Designing a minibinder for bacterial protein-L-isoaspartate O-methyltransferase

This site on bacterial protein-L-isoaspartate O-methyltransferase poses a problem of mixed chemistry. Aromatic and aliphatic side chains lie among charged ones, so a binder has to cover a greasy surface while accommodating polar groups that are costly to take out of water. All structures here come from models, and every effect on binding is predicted from them rather than measured.

Target sequence: MNYRSFLIYGLALCFSGILIGQNDYVMQREQMIKTQLQARGIKDPLTLYSMTNVPRHEFVPKNLVEHAYRDGALPIGSDQTISQPYIVAFMTETLKLKSTDRVLEIGTGSGYQAAVLGKIVDSVYTIEIIKDLAMSAKSRLKNLGYQNVVVKWGDGYHGWPEKAPFDAIMVTAGAEAIPQPLLDQLKDGGHMVIPVGPSDNVTYLVSVLKKKDRIITKELFPVRFVPFTRNE

Starting 85-residue minibinder: MTKFILRIIMAIFIQREFTPEDREFLRRLARSSSDEDVRRLVRLLIENDGSPDNPELRDLFLRLFRKHNPGFKVDFRIARRFLRQ

In silico complex, binder last:
Amino acid sequence: MNYRSFLIYGLALCFSGILIGQNDYVMQREQMIKTQLQARGIKDPLTLYSMTNVPRHEFVPKNLVEHAYRDGALPIGSDQTISQPYIVAFMTETLKLKSTDRVLEIGTGSGYQAAVLGKIVDSVYTIEIIKDLAMSAKSRLKNLGYQNVVVKWGDGYHGWPEKAPFDAIMVTAGAEAIPQPLLDQLKDGGHMVIPVGPSDNVTYLVSVLKKKDRIITKELFPVRFVPFTRNE
Amino acid sequence: MTKFILRIIMAIFIQREFTPEDREFLRRLARSSSDEDVRRLVRLLIENDGSPDNPELRDLFLRLFRKHNPGFKVDFRIARRFLRQ
């Protein structure tokens, strides 16, 4: 075997290793879709498309990347978590999103949920009260190419009046009651999904539909989320 | 009391998180329950480390959840679909 043959084999092995690594994440993500989402009744094509194409492993701490696609939440620092894939998918599907929608998210966290929304809709406005999480999520979303996701560090209770109204609102922290400012900023015909219940107990995921003079709510199932934190 | 216990267990099943604090809290609540099925449910939950994969645990949970949460039809349909693997 001559030097030229050795070089060619060496390069092929390097490319094969890179392809195997890329296939691992793609395969894990497709298995997540199949076994954690579709098998559990997630049917919305936009939700499934988005979650197939958002690299969840880029939104977890480096020491937890091997766990990125497991069926559960993971810590992301500051006592916060990246939500379980099923919860992300179910809340996304519940909003009944369209590609033209403008969406508000309260509780940016790692930015994963915002990225999932951003693959579906026209624009995502997301608010995070914890400065370090807001700054890191903003940087991550920019670096990964989510140009239609705008991150704000601030108190999410008041929504984002300068960008209101919104076609849909998602809250990813448990609140004792639905914040009135969020209801005010929701468009007529708009949907909201929010976990509601006592601050030290099990909350319920609640869907909201706004119809002119009425707020129609439905309790969906019990969940546990991090508390909705305010600047009080 | 029974409705509250079942809601906690549903959240544990869906979110796959069963802490030592959850174990102690549910054990204490179950001891105060006069319902033998509730005590059996919590015992099975602990024995299976919070996993809904045991068929006896799943079937008992779904039966009790349906009985005690009639106002949450969406919850029952989600629980049934989620646990029927």
């Amino acid at each position: 075997m001559n030097y030229r043959s050795f070089l060619i084999y060496g390069l092929a092995l390097c490319f094969s290793g890179i392809l195997i690594g890329q296939n691992d994440y793609v395969m894990q993500r497709e298995q997540m879709i199949k076994t954690q989402l579709q098998a559990r009744g997630i049917k919305d094509p936009l939700t499934l498309y988005s979650m197939t194409n958002v690299p969840r492993h880029e939104f977890v701490p480096k020491n937890l990347v091997e766990h990125a696609y497991r069926d559960g939440a993971l810590p992301i620092g500051s006592d916060q978590t990246i939500s379980q894939p099923y919860i992300v998918a179910f809340m996304t599907e519940t909003l009944k999103l369209k590609s033209t929608d403008r969406v508000l998210e309260i509780g940016t966290g790692s930015g994963y949920q915002a990225a999932v929304l951003g693959k579906i809709v026209d624009s995502v406005y997301t608010i995070e009260i914890i400065k370090d999480l807001a700054m890191s999520a903003k940087s991550r979303l920019k670096n990964l190419g989510y140009q239609n996701v705008v991150v704000k560090w601030g108190d999410g209770y008041h929504g984002w009046p300068e960008k209101a109204p919104f076609d849909a609102i998602m809250v990813t922290a448990g609140a004792e009651a639905i914040p009135q400012p969020l209801l005010d900023q929701l468009k007529d015909g708009g949907h909201m999904v929010i976990p509601v219940g006592p601050s030290d107990n099990v909350t319920y995921l609640v869907s909201v539909l706004k119809k002119k003079d009425r707020i129609i709510t439905k309790e969906l199932f019990p969940v546990r989320f991090v508390p909705f934190t305010r600047n009080e | 009391m029974t409705k509250f216990i079942l809601r906690i267990i549903m959240a544990i099943f869906i979110q796959r998180e069963f802490t030592p604090e959850d174990r102690e809290f549910l054990r204490r609540l179950a001891r105060s329950s006069s319902d033998e099925d509730v005590r059996r449910l919590v015992r099975l939950l602990i024995e299976n480390d919070g996993s809904p994969d045991n068929p006896e645990l799943r079937d008992l949970f779904l039966r009790l959840f349906r009985k005690h949460n009639p106002g949450f039809k969406v919850d029952f349909r989600i629980a049934r679909r989620f646990l029927r693997q």

Target residues are labelled as such, and all others are the binder's. Initially, binder helices 1 and 5 meet target Y204, F221 and P222 on strands, and target Y86, I87 and F90 on a helix. Each step modifies the current lead, the best design up to that point.

1. A11->R in helix 1 and F72->R in a loop are predicted to improve binding greatly. A11 touches only target V223, while R11 extends along target P222, V223 and R224, despite the nearby like charge. F72 only grazes target Y204 and E219, whereas R72 rests against both and forms a salt bridge with the glutamate. Either substitution could supply the gain, and both enter the current lead.

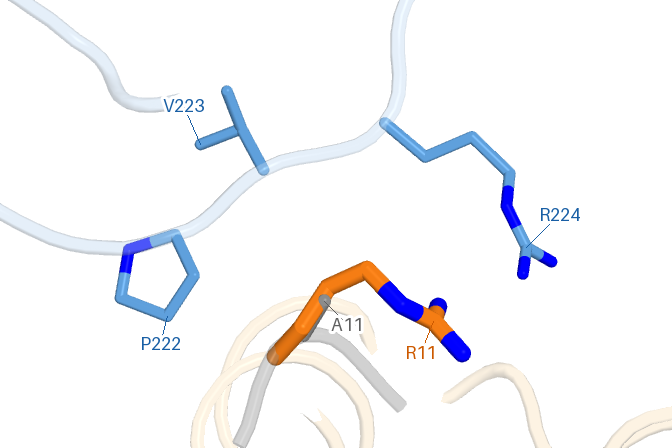
A11->R beside target P222, V223 and R224, with the old side chain gray, the new one orange and target residues blue. The close-ups each come from a single predicted structure, whose polar contacts are dashed; some don't hold up in repeat predictions, and the text doesn't count them.

2. With L57->V and R72->K, the design is expected to be a much weaker binder. Position 57, in helix 4, has no lasting target contact either way. K72 keeps the positive charge but loses the salt bridge to target E219 and the packing against target Y204, suggesting that arginine's reach and flat end group matter.

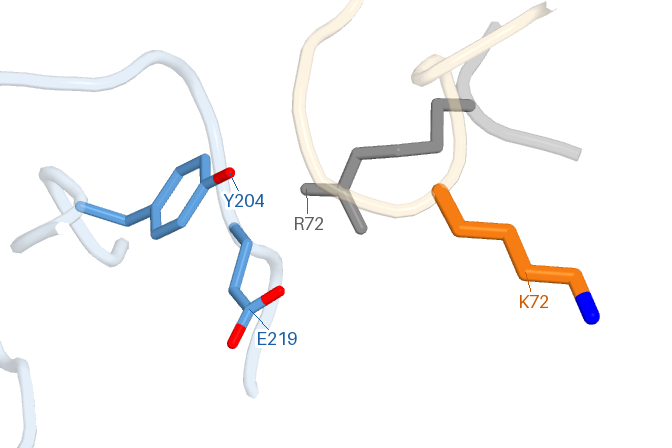
R72->K beside target Y204 and E219.

3. N69->L, R81->K and L83->F are predicted to impair binding severely. Positions 69 and 83 stay off the interface, and K81 in helix 5 adds target R40 to an existing contact with target G41. Elsewhere, M10 loses target F221 and I78 loses target L220. Contacts at the substituted positions do not explain the drop.

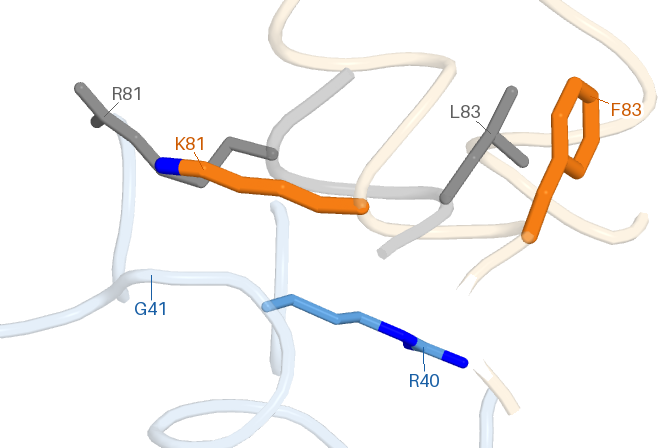
R81->K and L83->F, shown with target R40 and G41.

4. A design carrying F4->Y, R7->A and F82->Q is predicted to bind more weakly. In helix 1, Y4 still meets target V202, but A7 trades a hydrogen bond and packing with target Y204 for contact with target V202 and P222. Q82 gives up the phenyl ring's hold on target R40 and Y86, and the binder shifts. Either loss may contribute.

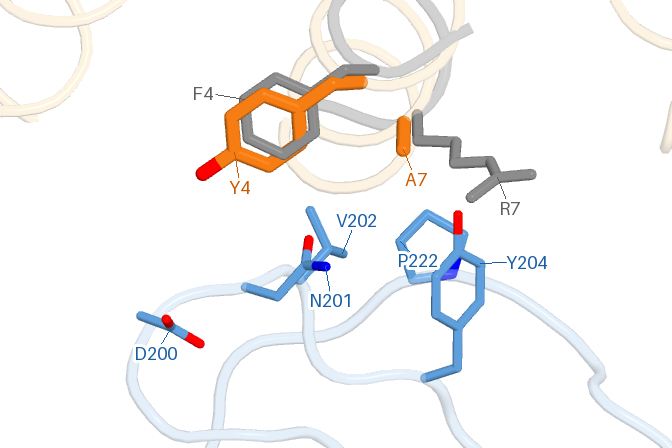
R7->A and F4->Y near target V202, Y204 and P222.

5. F4->M, M10->W and F82->W give what is expected to be a far weaker binder. The original residues touch target V202, target F221 and P222, and target R40 and Y86, respectively. The variant cannot be placed reliably, so crowding by the bulky tryptophans is only a guess.

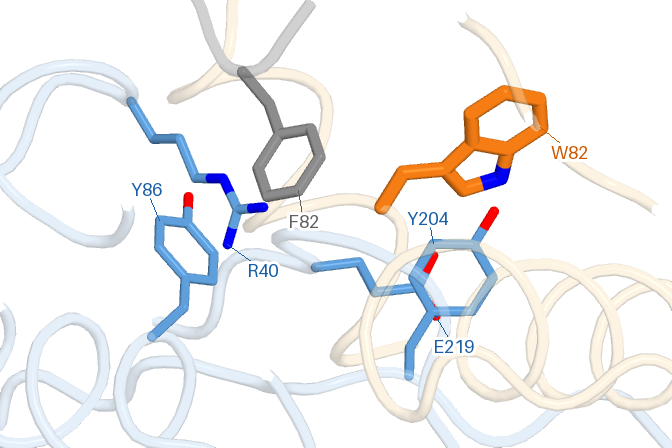
F82->W overlaid on the current lead's pose, with target R40, Y86, Y204 and E219.

6. R7->L, L57->V and D75->M are predicted to improve binding. R7 and D75 each give up a hydrogen bond to target Y204. In exchange, L7 lies against target Y204 and P222, and M75 in helix 5 spreads across target Y204 and the target strand from E219 to P222. Nonpolar coverage seems to suit this patch, though no substitution is tested alone. V57 remains outside the interface, and all three join the current lead.

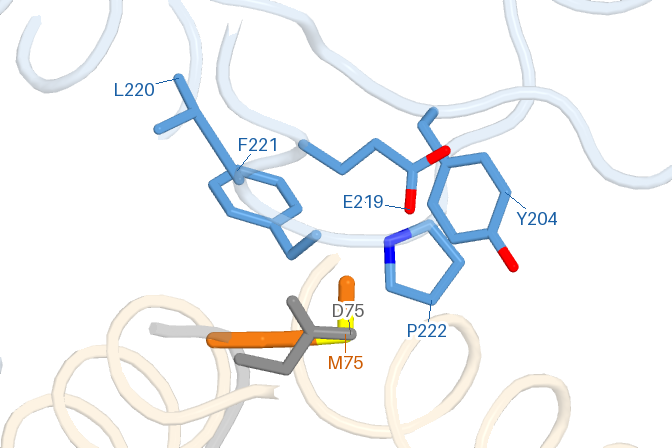
D75->M beside target Y204 and target E219 through P222.

7. The combination of L7->F, Q15->E and M75->F is predicted to bind much more weakly. No dependable bound arrangement emerges. Rigid rings may fit poorly where L7 and M75 share target Y204 and P222. Glutamate also lacks the amide donor that Q15 probably uses to bond to the backbone of target R224.

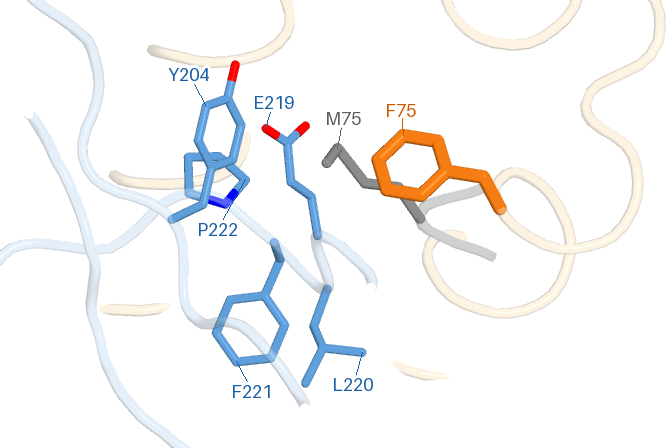
M75->F overlaid on the current lead's pose, with target Y204 and target E219 through P222.

8. R11->M, N54->S and F82->K are predicted to impair binding sharply. In the current lead, R11 lines target P222 through R224, loop residue N54 makes no persistent contact, and F82 sits against target R40 and Y86. The variant's placement is uncertain, but replacing a ring with a positive charge beside target R40 is a plausible cost.

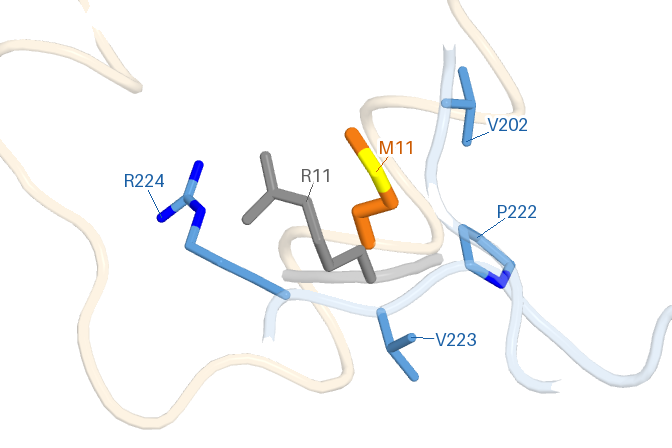
R11->M overlaid on the current lead's pose, with target V202, P222, V223 and R224.

9. F4->D and R81->W leave predicted binding about the same. D4 retains little contact with target V202. W81 removes a positive charge near target K43 and leans on target R40 and G41, while M10 and M75 lose some strand contacts. Gains and losses may cancel, and neither substitution is kept.

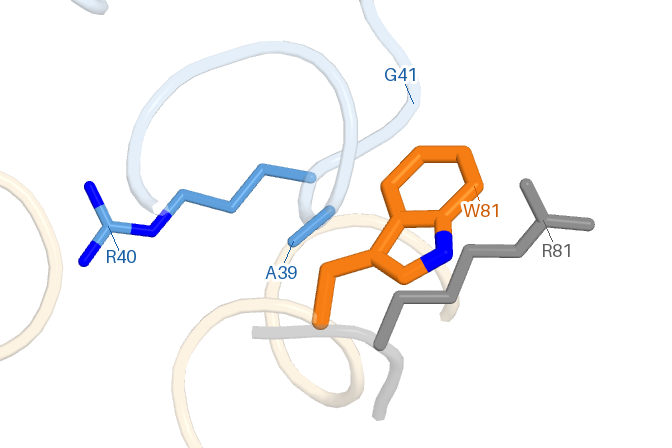
R81->W near target A39, R40 and G41, with the earlier binder overlaid on the new pose.

10. With Q15->W and M75->Y, the design is expected to be a far weaker binder. Large aromatics replace the glutamine that meets target I87, V223 and R224 and the flexible methionine that follows the target strand. Poor fit is possible, but there is no trustworthy pose to confirm it.

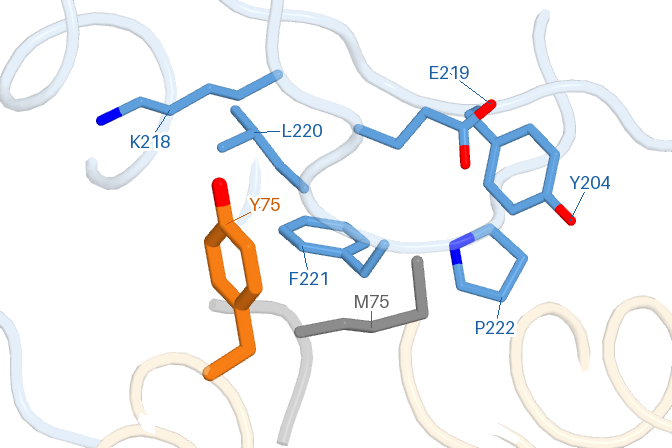
M75->Y overlaid on the current lead's pose, with target Y204 and target K218 through P222.

11. F4->L, R11->M and F76->Y are predicted to leave binding essentially unchanged. L4 only brushes target V202, and position 76 stays clear of the target. M11 covers target P222 through R224 as arginine does, suggesting that reach matters more than charge here. That also points toward F82->K or N54->S as the cost in step 8. The current lead stands.

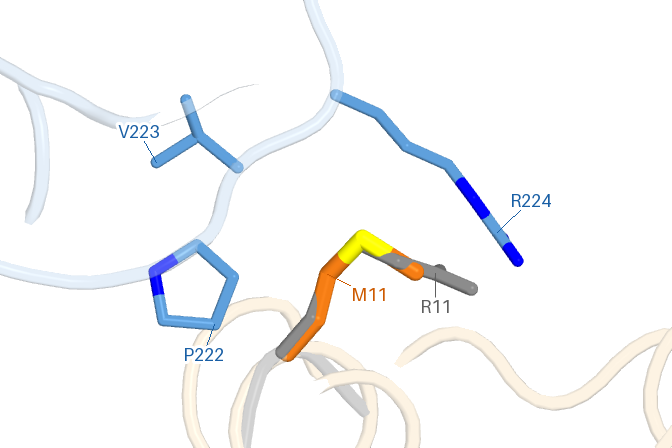
R11->M beside target P222, V223 and R224.

12. L7->Q, R72->H and M75->D are predicted to impair binding greatly. Q7 hydrogen-bonds to target Y204 but leaves target P222. H72 loses both the salt bridge to target E219 and the hydrogen bond to target Y204, and D75 reduces methionine's broad coverage to a faint touch on target L220. Together they appear to loosen the grip on the strands.

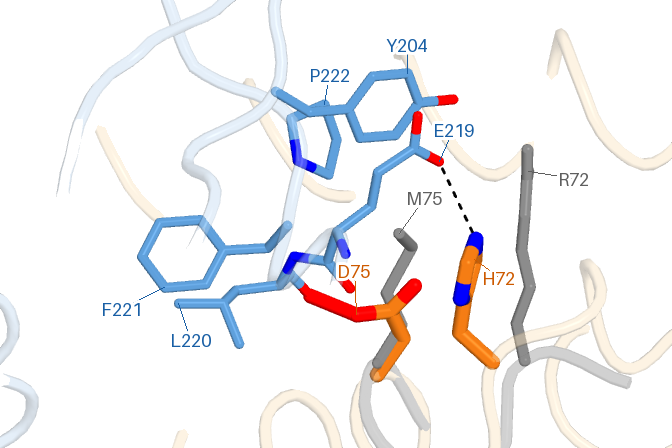
M75->D and R72->H beside target Y204 and target E219 through P222.

13. After R81->K and R84->G, the design is predicted to bind about as tightly as before. K81 keeps a like charge near target K43, and position 84 skims target A39 either way. Neither substitution is adopted, but the tolerance for lysine hints that N69->L or L83->F drives the drop in step 3.

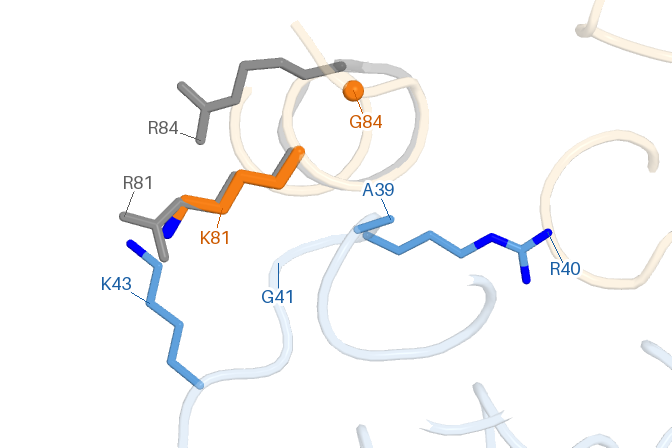
R81->K and R84->G near target A39, R40, G41 and K43.

14. M10->E with R81->P is expected to make a much weaker binder. The modelled complex is too uncertain for its contacts to be read. Glutamate would bring charge to where M10 covers the nonpolar target F221 and P222, and proline could distort helix 5.

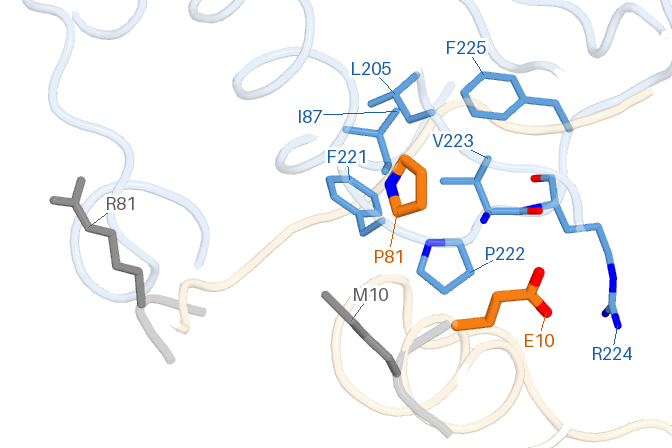
M10->E and R81->P overlaid on the current lead's pose, with target residues including I87, F221 and P222.

15. A variant with R11->I, I14->M and R16->K is predicted to bind far more weakly. The binder moves, and all three positions disengage. Position 11 leaves target P222 through R224, position 14 loses target Y86 and F221 along with a backbone hydrogen bond to target Q84, and position 16 loses its salt bridge to target D71. The shift obscures which substitution is responsible.

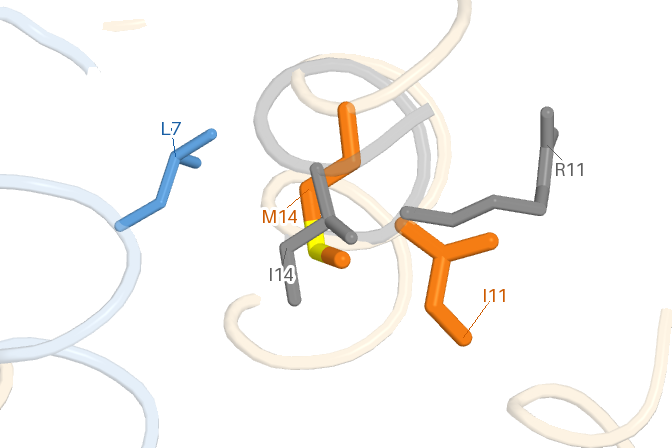
R11->I and I14->M with the target's own L7, the earlier binder overlaid on the new pose.

16. Q15->W and D22->W are predicted to impair binding severely. W15 adds packing against target R224 and F225 but forfeits the hydrogen bond to the target backbone. W22, in helix 2, cannot keep aspartate's salt bridge to target R224, and the binder shifts. Added bulk seems a poor replacement for these polar pairings.

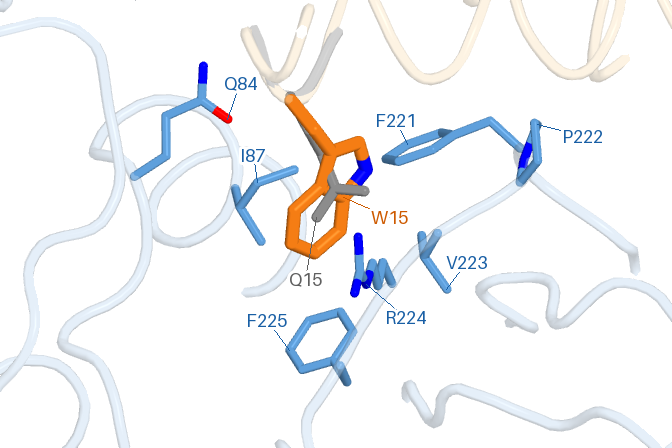
Q15->W among target residues including I87, V223, R224 and F225.

17. R16->F, E17->Q and D22->Y yield a design expected to be a weaker binder. In the loop, F16 merely rests against target D71 and Q17 against target R224, while Y22 hydrogen-bonds to that same arginine. Each replaces a salt bridge, so lost charge pairing is the likely cost.

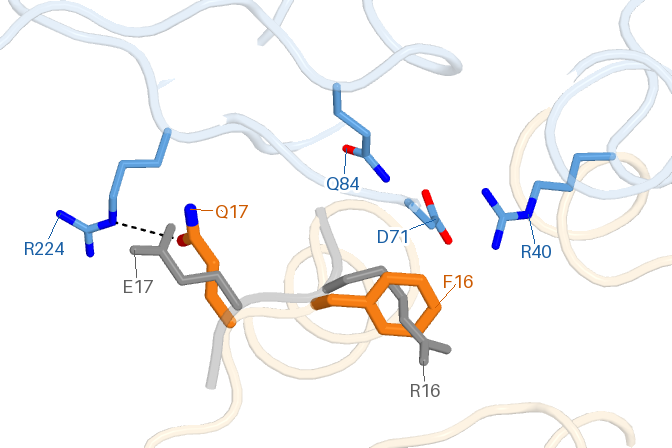
R16->F and E17->Q near target R40, D71, Q84 and R224.

The best design overall comes from step 6. It carries R7->L, A11->R, L57->V, F72->R and D75->M, and is predicted to bind much more tightly than the start, with a confidently modelled interface.

Final sequence: MTKFILLIIMRIFIQREFTPEDREFLRRLARSSSDEDVRRLVRLLIENDGSPDNPEVRDLFLRLFRKHNPGRKVMFRIARRFLRQ

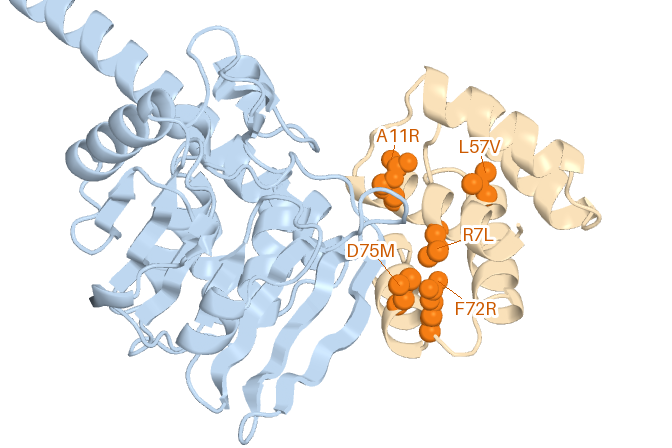
The final complex, with the target pale blue, the binder pale orange and side chains that differ from the start as orange spheres.

The predictions favor a nonpolar center: L7 and M75 against target Y204 and P222, with M10, I14 and I78 around target F221, and F82 against target R40 and Y86. Position 11 appears to want a long, unbranched chain such as arginine or methionine. Around that center, they favor matched polar partners: R72 with target E219, R16 with target D71, E17 and D22 with target R224, and Q15 with that arginine's backbone. Positions 4, 81 and 84 are more forgiving.

The predictions argue against aromatics at 15 or 75, aspartate at 75, tryptophan or glutamate at 10, lysine or histidine at 72, proline at 81, replacing F82, and giving up the salt bridges. Because every step combines substitutions, these preferences for individual positions remain inferences.